# Fitting a nanobody to a PRD domain protein

The target is a PRD domain-containing protein from Lachnospiraceae, and the sequence used here may be a single domain of it. The site is a mostly helical surface that mixes hydrophobic side chains with charged ones.

Target sequence: MKNLFRMRDFLTHLKFFAARVFDHMEYKDTMQEIYKVMVEQNENAFSGVKKIAEYIKKQYNYKLTIDEQLYLLIHIKRILDEQTK

Starting nanobody: EVQLQASGGGFVQPGGSLRLSCAASGYIDDILLIGWFRQAPGKEREFVSAIILDDTGDTYYADSVKGRFTISRDNSKNTVYLQMNSLRAEDTATYYCAPVARSGFLSGRGRYDYWGQGTQVTVSS

Predicted structure:
């Protein structure tokens, strides 16, 4: 009887944990799709993102996350747009 | 925290139009972009359109909706719109709007809570 109640509690916590893991995986897939679309329309800015990512990997052995690359893409695009005025 | 509520769905004939609204409430200063997503029964959620919440207001579209859908925002209101024209049966889905934070590591939690209930779009054949 006590083992059954502990099993129910464990399964409840596991369900909550699994739901959070699944949501995080779905978020990563969604971010990748957005990034792909943005890159297709911003090839010059993406070239800048690649150069920065390569430099940071070489100098600091750190791989930029998709979130960090998306942030860089938006800001590099803004800089490039201002230079073409 | 920021909360987004999608609305404006309904039933429409093929070739028809609908305008969806995404009303933002709470703290919006950390939001990098607002995106529209959709999910048909038995399919994975897919990207539809996004608008960048900066001075440029740049917009992006999935190939399947380019030329038919237009995303926009009202800067005097915290509302983003999706104008859907030339609707087709394959556009039938629950539509969601969700924010993308400036950085996932700075926000930490918005990704898990943003999908909401969505708004149903049904294009009858």
């Amino acid at each position: 009887m006590k083992n059954l109640f502990r099993m129910r509690d464990f399964l409840t916590h596991l369900k909550f944990f699994a739901a959070r893991v699944f949501d995080h995986m779905e978020y990563k897939d969604t971010m990748q799709e957005i990034y792909k679309v943005m890159v297709e329309q911003n090839e010059n800015a993406f070239s800048g993102v690649k150069k920065i990512a390569e430099y940071i990997k070489k100098q600091y052995n750190y791989k930029l996350t998709i979130d960090e690359q998306l942030y860089l893409l938006i800001h590099i695009k803004r800089i490039l747009d201002e230079q073409t005025k | 925290e920021v909360q987004l509520q999608a609305s404006g769905g309904g039933f429409v004939q093929p070739g028809g139009s609908l305008r969806l609204s995404c009303a933002a409430s709470g703290y919006i200063d950390d939001i990098l972009l607002i995106g529209w997503f959709r999910q048909a029964p038995g399919k994975e959620r897919e990207f539809v359109s996004a608008i960048i919440l900066d001075d440029t207001g740049d917009t992006y579209y999935a190939d399947s909706v380019k030329g038919r859908f237009t995303i926009s925002r009202d800067n005097s209101k915290n509302t983003v719109y999706l104008q859907m024209n030339s609707l087709r049966a394959e556009d039938t889905a629950t539509y969601y709007c969700a924010p993308v934070a400036r950085s996932g590591f700075l926000s930490g939690r918005g990704r898990y809570d943003y999908w909401g209930q969505g708004t149903q779009v049904t294009v009858s054949s």

Residues are numbered sequentially along each chain, with no antibody numbering scheme. All structures and outcomes here are computed predictions, so real binding may differ. Each trial edits the current lead, meaning the best binder so far.

## CDR2 beside the target's I74 and K77

Trial 1 makes the edit I52L, and the predicted effect is positive. Isoleucine rests against target I74, while leucine reaches both I74 and K77. The pose shifts, and binder D58 also settles against target K77, although binder D54 loses its salt bridge to target R78. Leucine branches farther from the backbone, which may help it cover the hydrocarbon stem of the lysine. This design becomes the current lead.

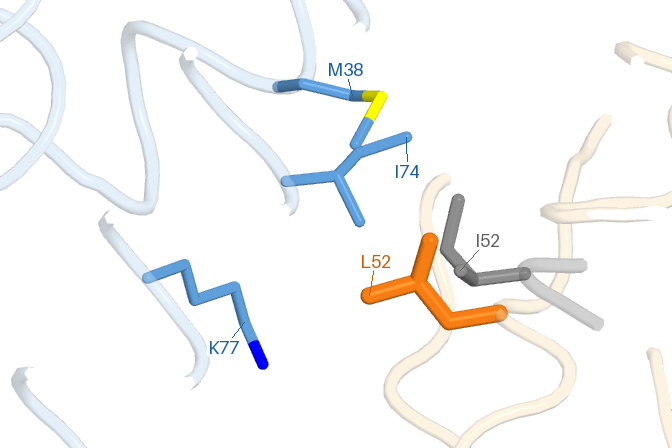
I52L beside target M38, I74 and K77, with the old side chain gray, the new one orange and target residues blue. Throughout, dashed lines are the polar contacts of just the one model drawn; some don't hold up in repeat predictions, and the text doesn't count them.

## The CDR3 loop and the charged side of CDR2

Trial 2 combines G110A and R111G in CDR3, with a neutral predicted effect. Neither position holds a steady contact before or after. The binder shifts and its W115 meets target T30, but the current lead stays.

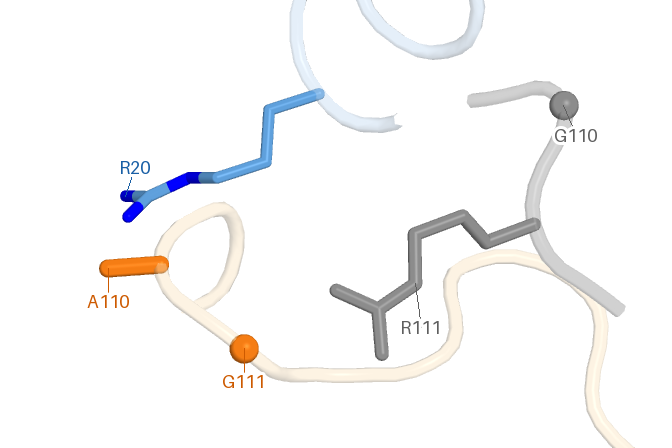
G110A and R111G near target R20, with the old binder overlaid on the new pose.

For S107R, in trial 3, the prediction is also neutral. Arginine offers more reach and a positive charge, yet like serine it finds no lasting partner, and the edit is dropped.

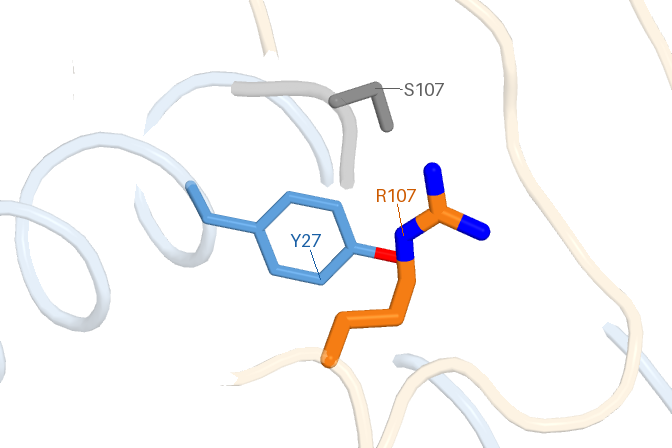
S107R near target Y27.

Trial 4 pairs F105L with G108A and comes out neutral. Phenylalanine only grazes target Y27 and E68, and leucine grazes Y27 alone. Alanine gives up the glycine's faint contact with the same tyrosine, while binder W115 gains target T30. The lost contacts are probably too light to matter, and neither edit is kept.

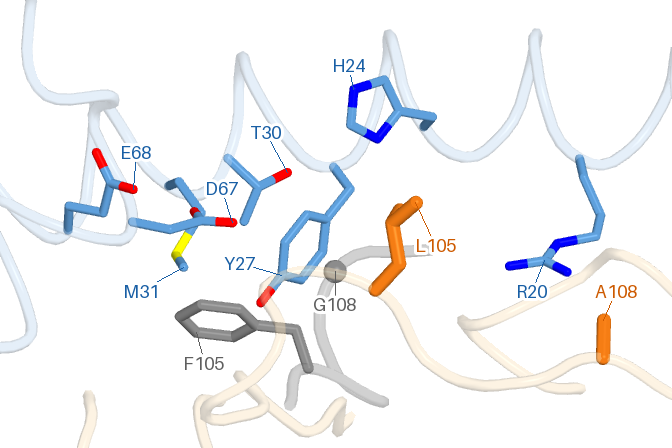
F105L and G108A with target residues including Y27, T30 and E68.

The predicted effect of G110D in trial 5 is neutral too. Where glycine has no steady contact, aspartate brushes target R20 without forming a salt bridge. Binder R111 comes to lie against target Y27, but the current lead is unchanged.

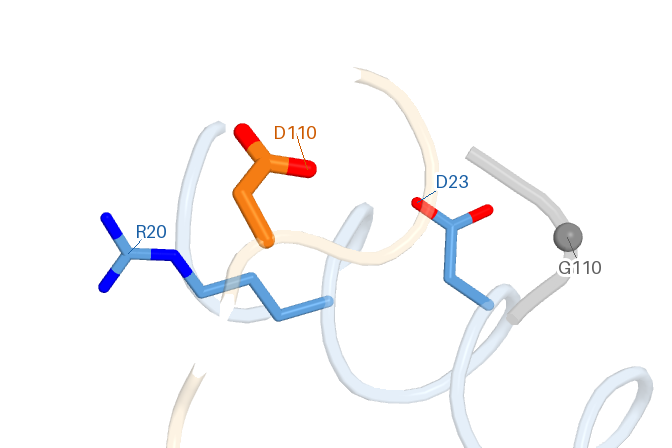
G110D near target R20 and D23.

Trial 6 brings D58E in CDR2 and F105W in CDR3, for a neutral result. Glutamate keeps the aspartate's packing and salt bridge with target K77, as well as its closeness to the negative target D81, so the extra length seems to alter little. Tryptophan loses the phenylalanine's light contacts as the pose moves. Both edits are set aside.

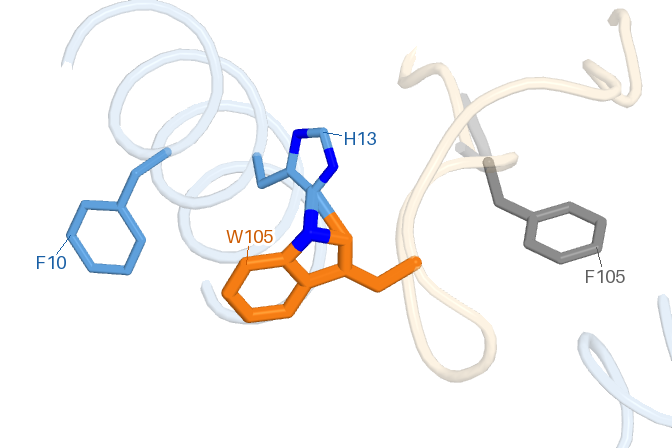
F105W near target F10 and H13.

With R102Y and Y114E, trial 7 is again predicted to be neutral. In a shifted pose, tyrosine preserves the arginine's contact with target Y71 and adds packing and a hydrogen bond to target H13. Binder position 114 stays unengaged. The contacts do not explain why these additions bring no gain, and the pair is not kept.

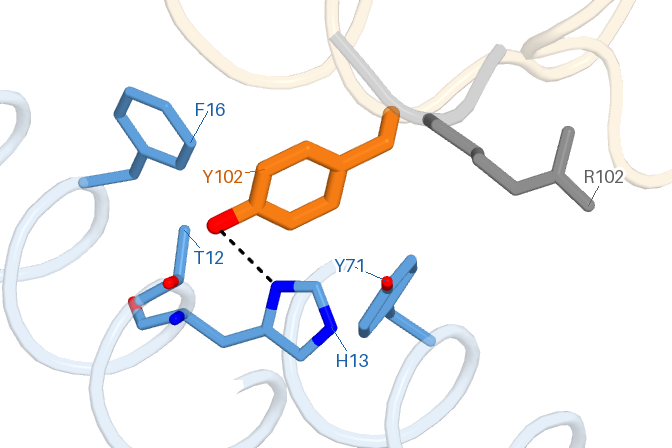
R102Y among target T12, H13, F16 and Y71.

Trial 8, G110S, has a neutral predicted effect. Serine engages the target no more than glycine does. Neighboring binder R111 gains salt bridges to target D23 and E26, but such pairs often add little when water competes for the charges. The current lead stands.

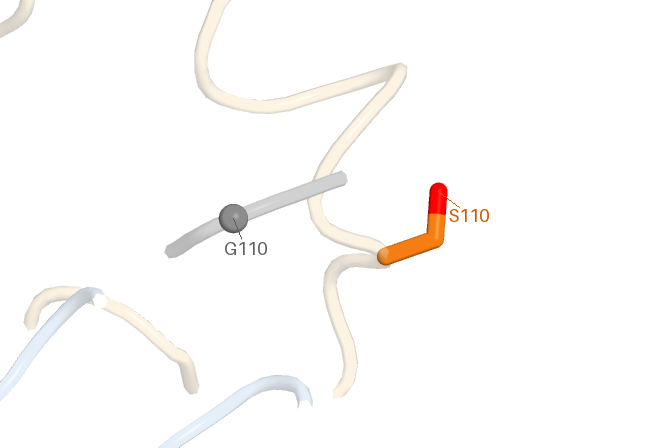
G110S, with no target residue near enough to draw.

S103R and G110S together are likewise neutral in trial 9. Neither position has a steady target partner in either version, and both edits are discarded.

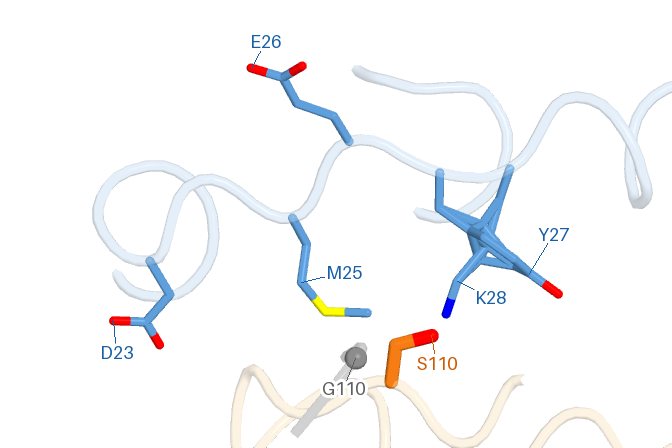
G110S with target residues including D23, E26 and Y27.

Trial 10 joins D55S in CDR2 to Y114W, and the prediction remains neutral. Serine loses the aspartate's marginal contact with target R78. The broad tryptophan ring reaches target Y27 and T30, which tyrosine does not, but the pair earns no place in the current lead.

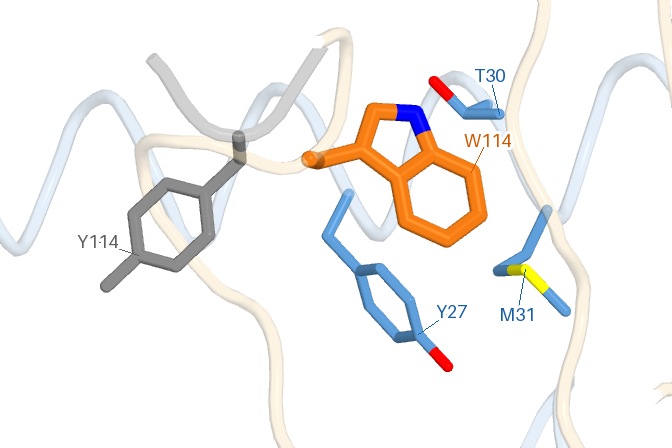
Y114W beside target Y27, T30 and M31.

A neutral prediction also follows R109G in trial 11. Removing the side chain ends a glancing contact with target Y27 and moves the pose. This arginine appears to contribute little, though it stays in place.

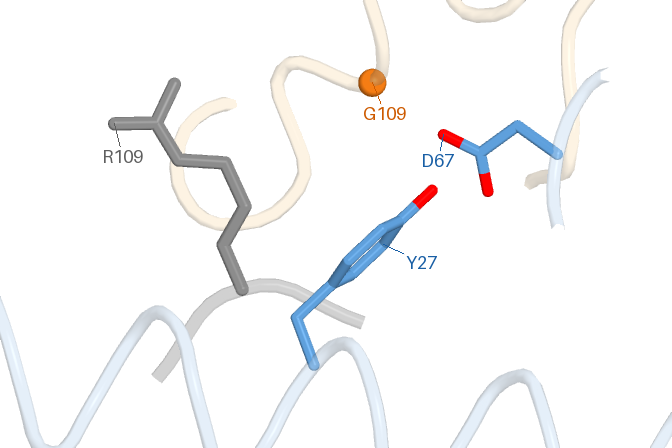
R109G near target Y27 and D67.

Trial 12 makes R102E and Y112F, with a positive predicted effect. Glutamate still lies against target Y71, and its reversed charge allows a salt bridge to target R6, which arginine would tend to repel. Phenylalanine, lacking the hydroxyl, packs against target Y27 where tyrosine has no steady contact. Binder R111 also gains target M31, while binder D54 moves near the like-charged target D81. Either edit could be responsible, and both enter the current lead.

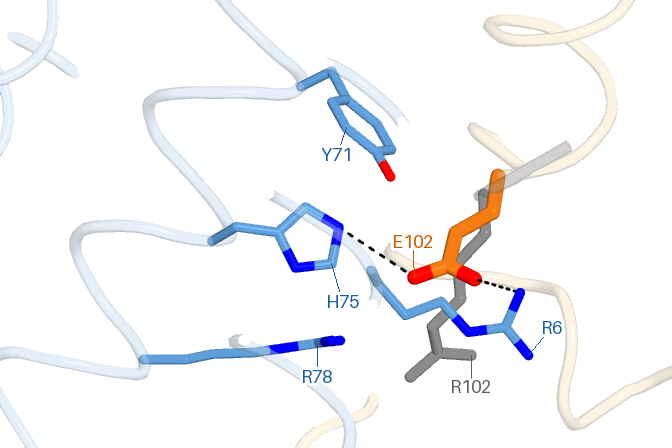
R102E among target R6, Y71, H75 and R78.

## The surface around the target's I34, M38 and I74

Trial 13 introduces L52N and V100T, and the predicted effect is strongly negative. Leucine's packing on target I74 and K77 gives way to an asparagine that only skims target M38 and K77. Threonine keeps the valine's faint contacts with target M31 and L70 and also grazes I34. Binder L32 and L33 gain contacts, while F105 and R111 lose some. Placing polar groups against a greasy surface is the likely cost, though the two edits are not separated. Neither is kept.

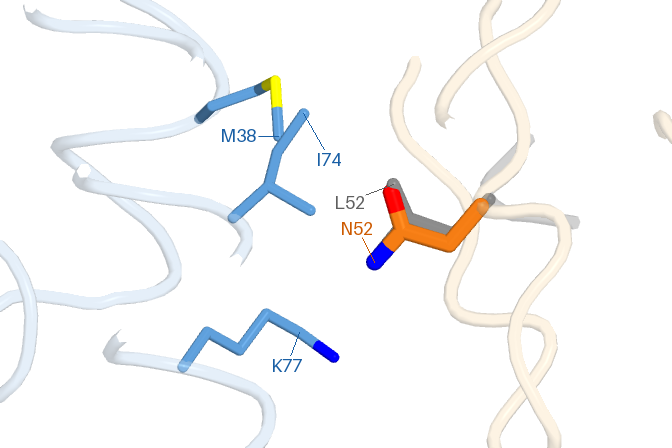
L52N beside target M38, I74 and K77.

For L33W in CDR1 with L52M, trial 14 gives a negative prediction. Tryptophan covers target I34 and M38, where leucine merely brushes I34. Methionine holds target I74 but lets go of K77, and binder D63 approaches the like-charged target E40. The lost packing or the ring's bulk may outweigh the new contacts, and the current lead keeps both leucines.

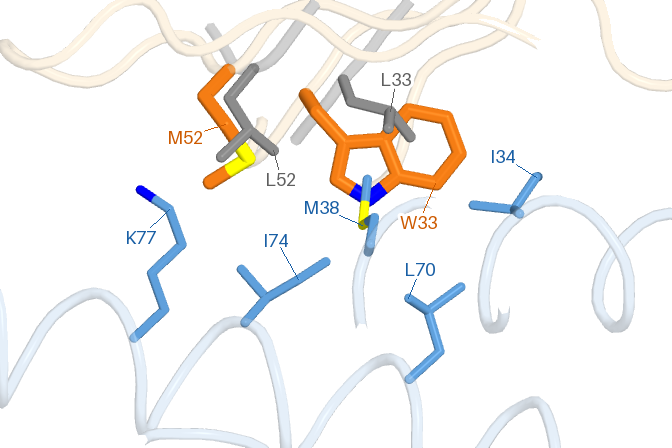
L33W and L52M among target I34, M38, L70, I74 and K77.

## CDR3 around the target's Y71

In trial 15, E102R and R109L have a negative predicted effect. Restoring arginine removes the salt bridge to target R6 and loosens the contact with target Y71. Binder position 109 has no steady contact either way, and glycine there is neutral in trial 11. That points toward position 102, although this trial does not isolate it. Both edits are rejected.

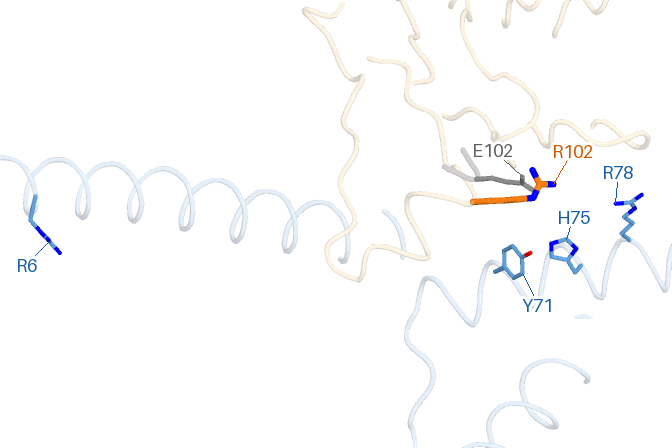
E102R among target R6, Y71, H75 and R78.

Trial 16 combines S103E and L106I, and the predicted effect is positive. Unlike the unengaged serine, glutamate forms a hydrogen bond with target Y71 and a salt bridge with target R78. Binder residue 106 moves from target H13 to Y71. As the pose shifts, binder L33 gains target M38, and the framework trades a backbone hydrogen bond with target E33 for one with E26. An acid plausibly suits position 103, where arginine finds no partner in trial 9, but the gain belongs to the pair. Both are kept.

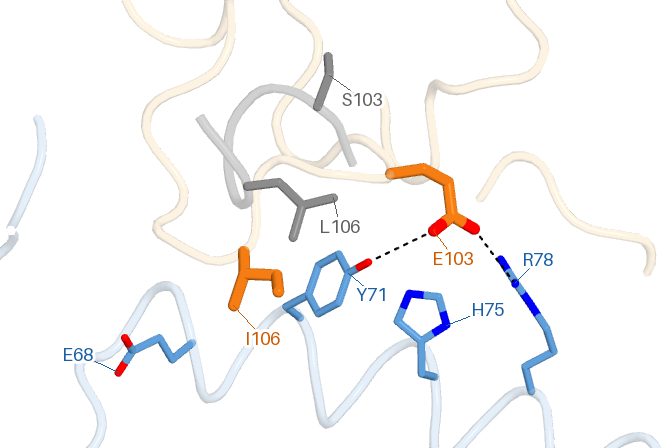
S103E and L106I with target E68, Y71, H75 and R78.

## The whole interface

The best design comes from trial 16 and carries I52L, R102E, S103E, L106I and Y112F. Relative to the start, the predicted effect is strongly positive, with moderate confidence in the modelled interface.

Final nanobody: EVQLQASGGGFVQPGGSLRLSCAASGYIDDILLIGWFRQAPGKEREFVSAILLDDTGDTYYADSVKGRFTISRDNSKNTVYLQMNSLRAEDTATYYCAPVAEEGFISGRGRFDYWGQGTQVTVSS

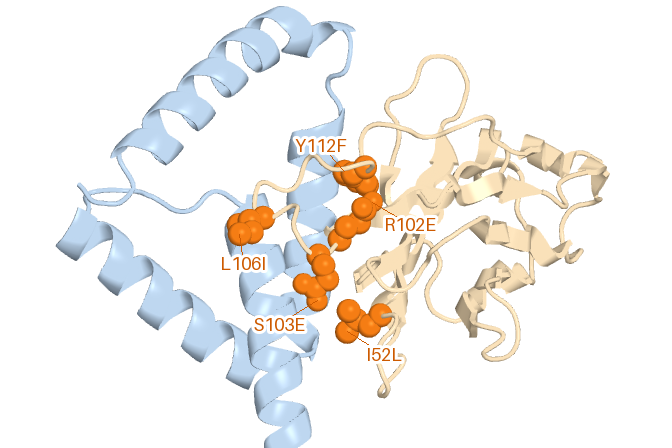
The final complex, with the target pale blue, the binder pale orange and the changed side chains as orange spheres.

The predictions favor a hydrophobic center. Binder L32, L33 and L52 gather around target I74, while binder F37, F47, Y60 and V100 cover the helix bearing target I34, V37 and M38. At position 52, designs with leucine fare best among those tried. In CDR3, the favored design sets I106 against target Y71 and F112 against target Y27 and M31.

Around that center, the predictions favor acids facing the target's basic residues: binder D58 with target K77, E103 with R78, and D55 with K85. Glutamate also appears preferable at binder position 102, although its bridge to target R6 is not among the final contacts.

The combinations to avoid are polar residues at binder positions 52 and 100, tryptophan at 33 with methionine at 52, and arginine at 102 with leucine at 109. Edits at 105, 107 to 111 and 114 bring no predicted gain, even when they add contacts.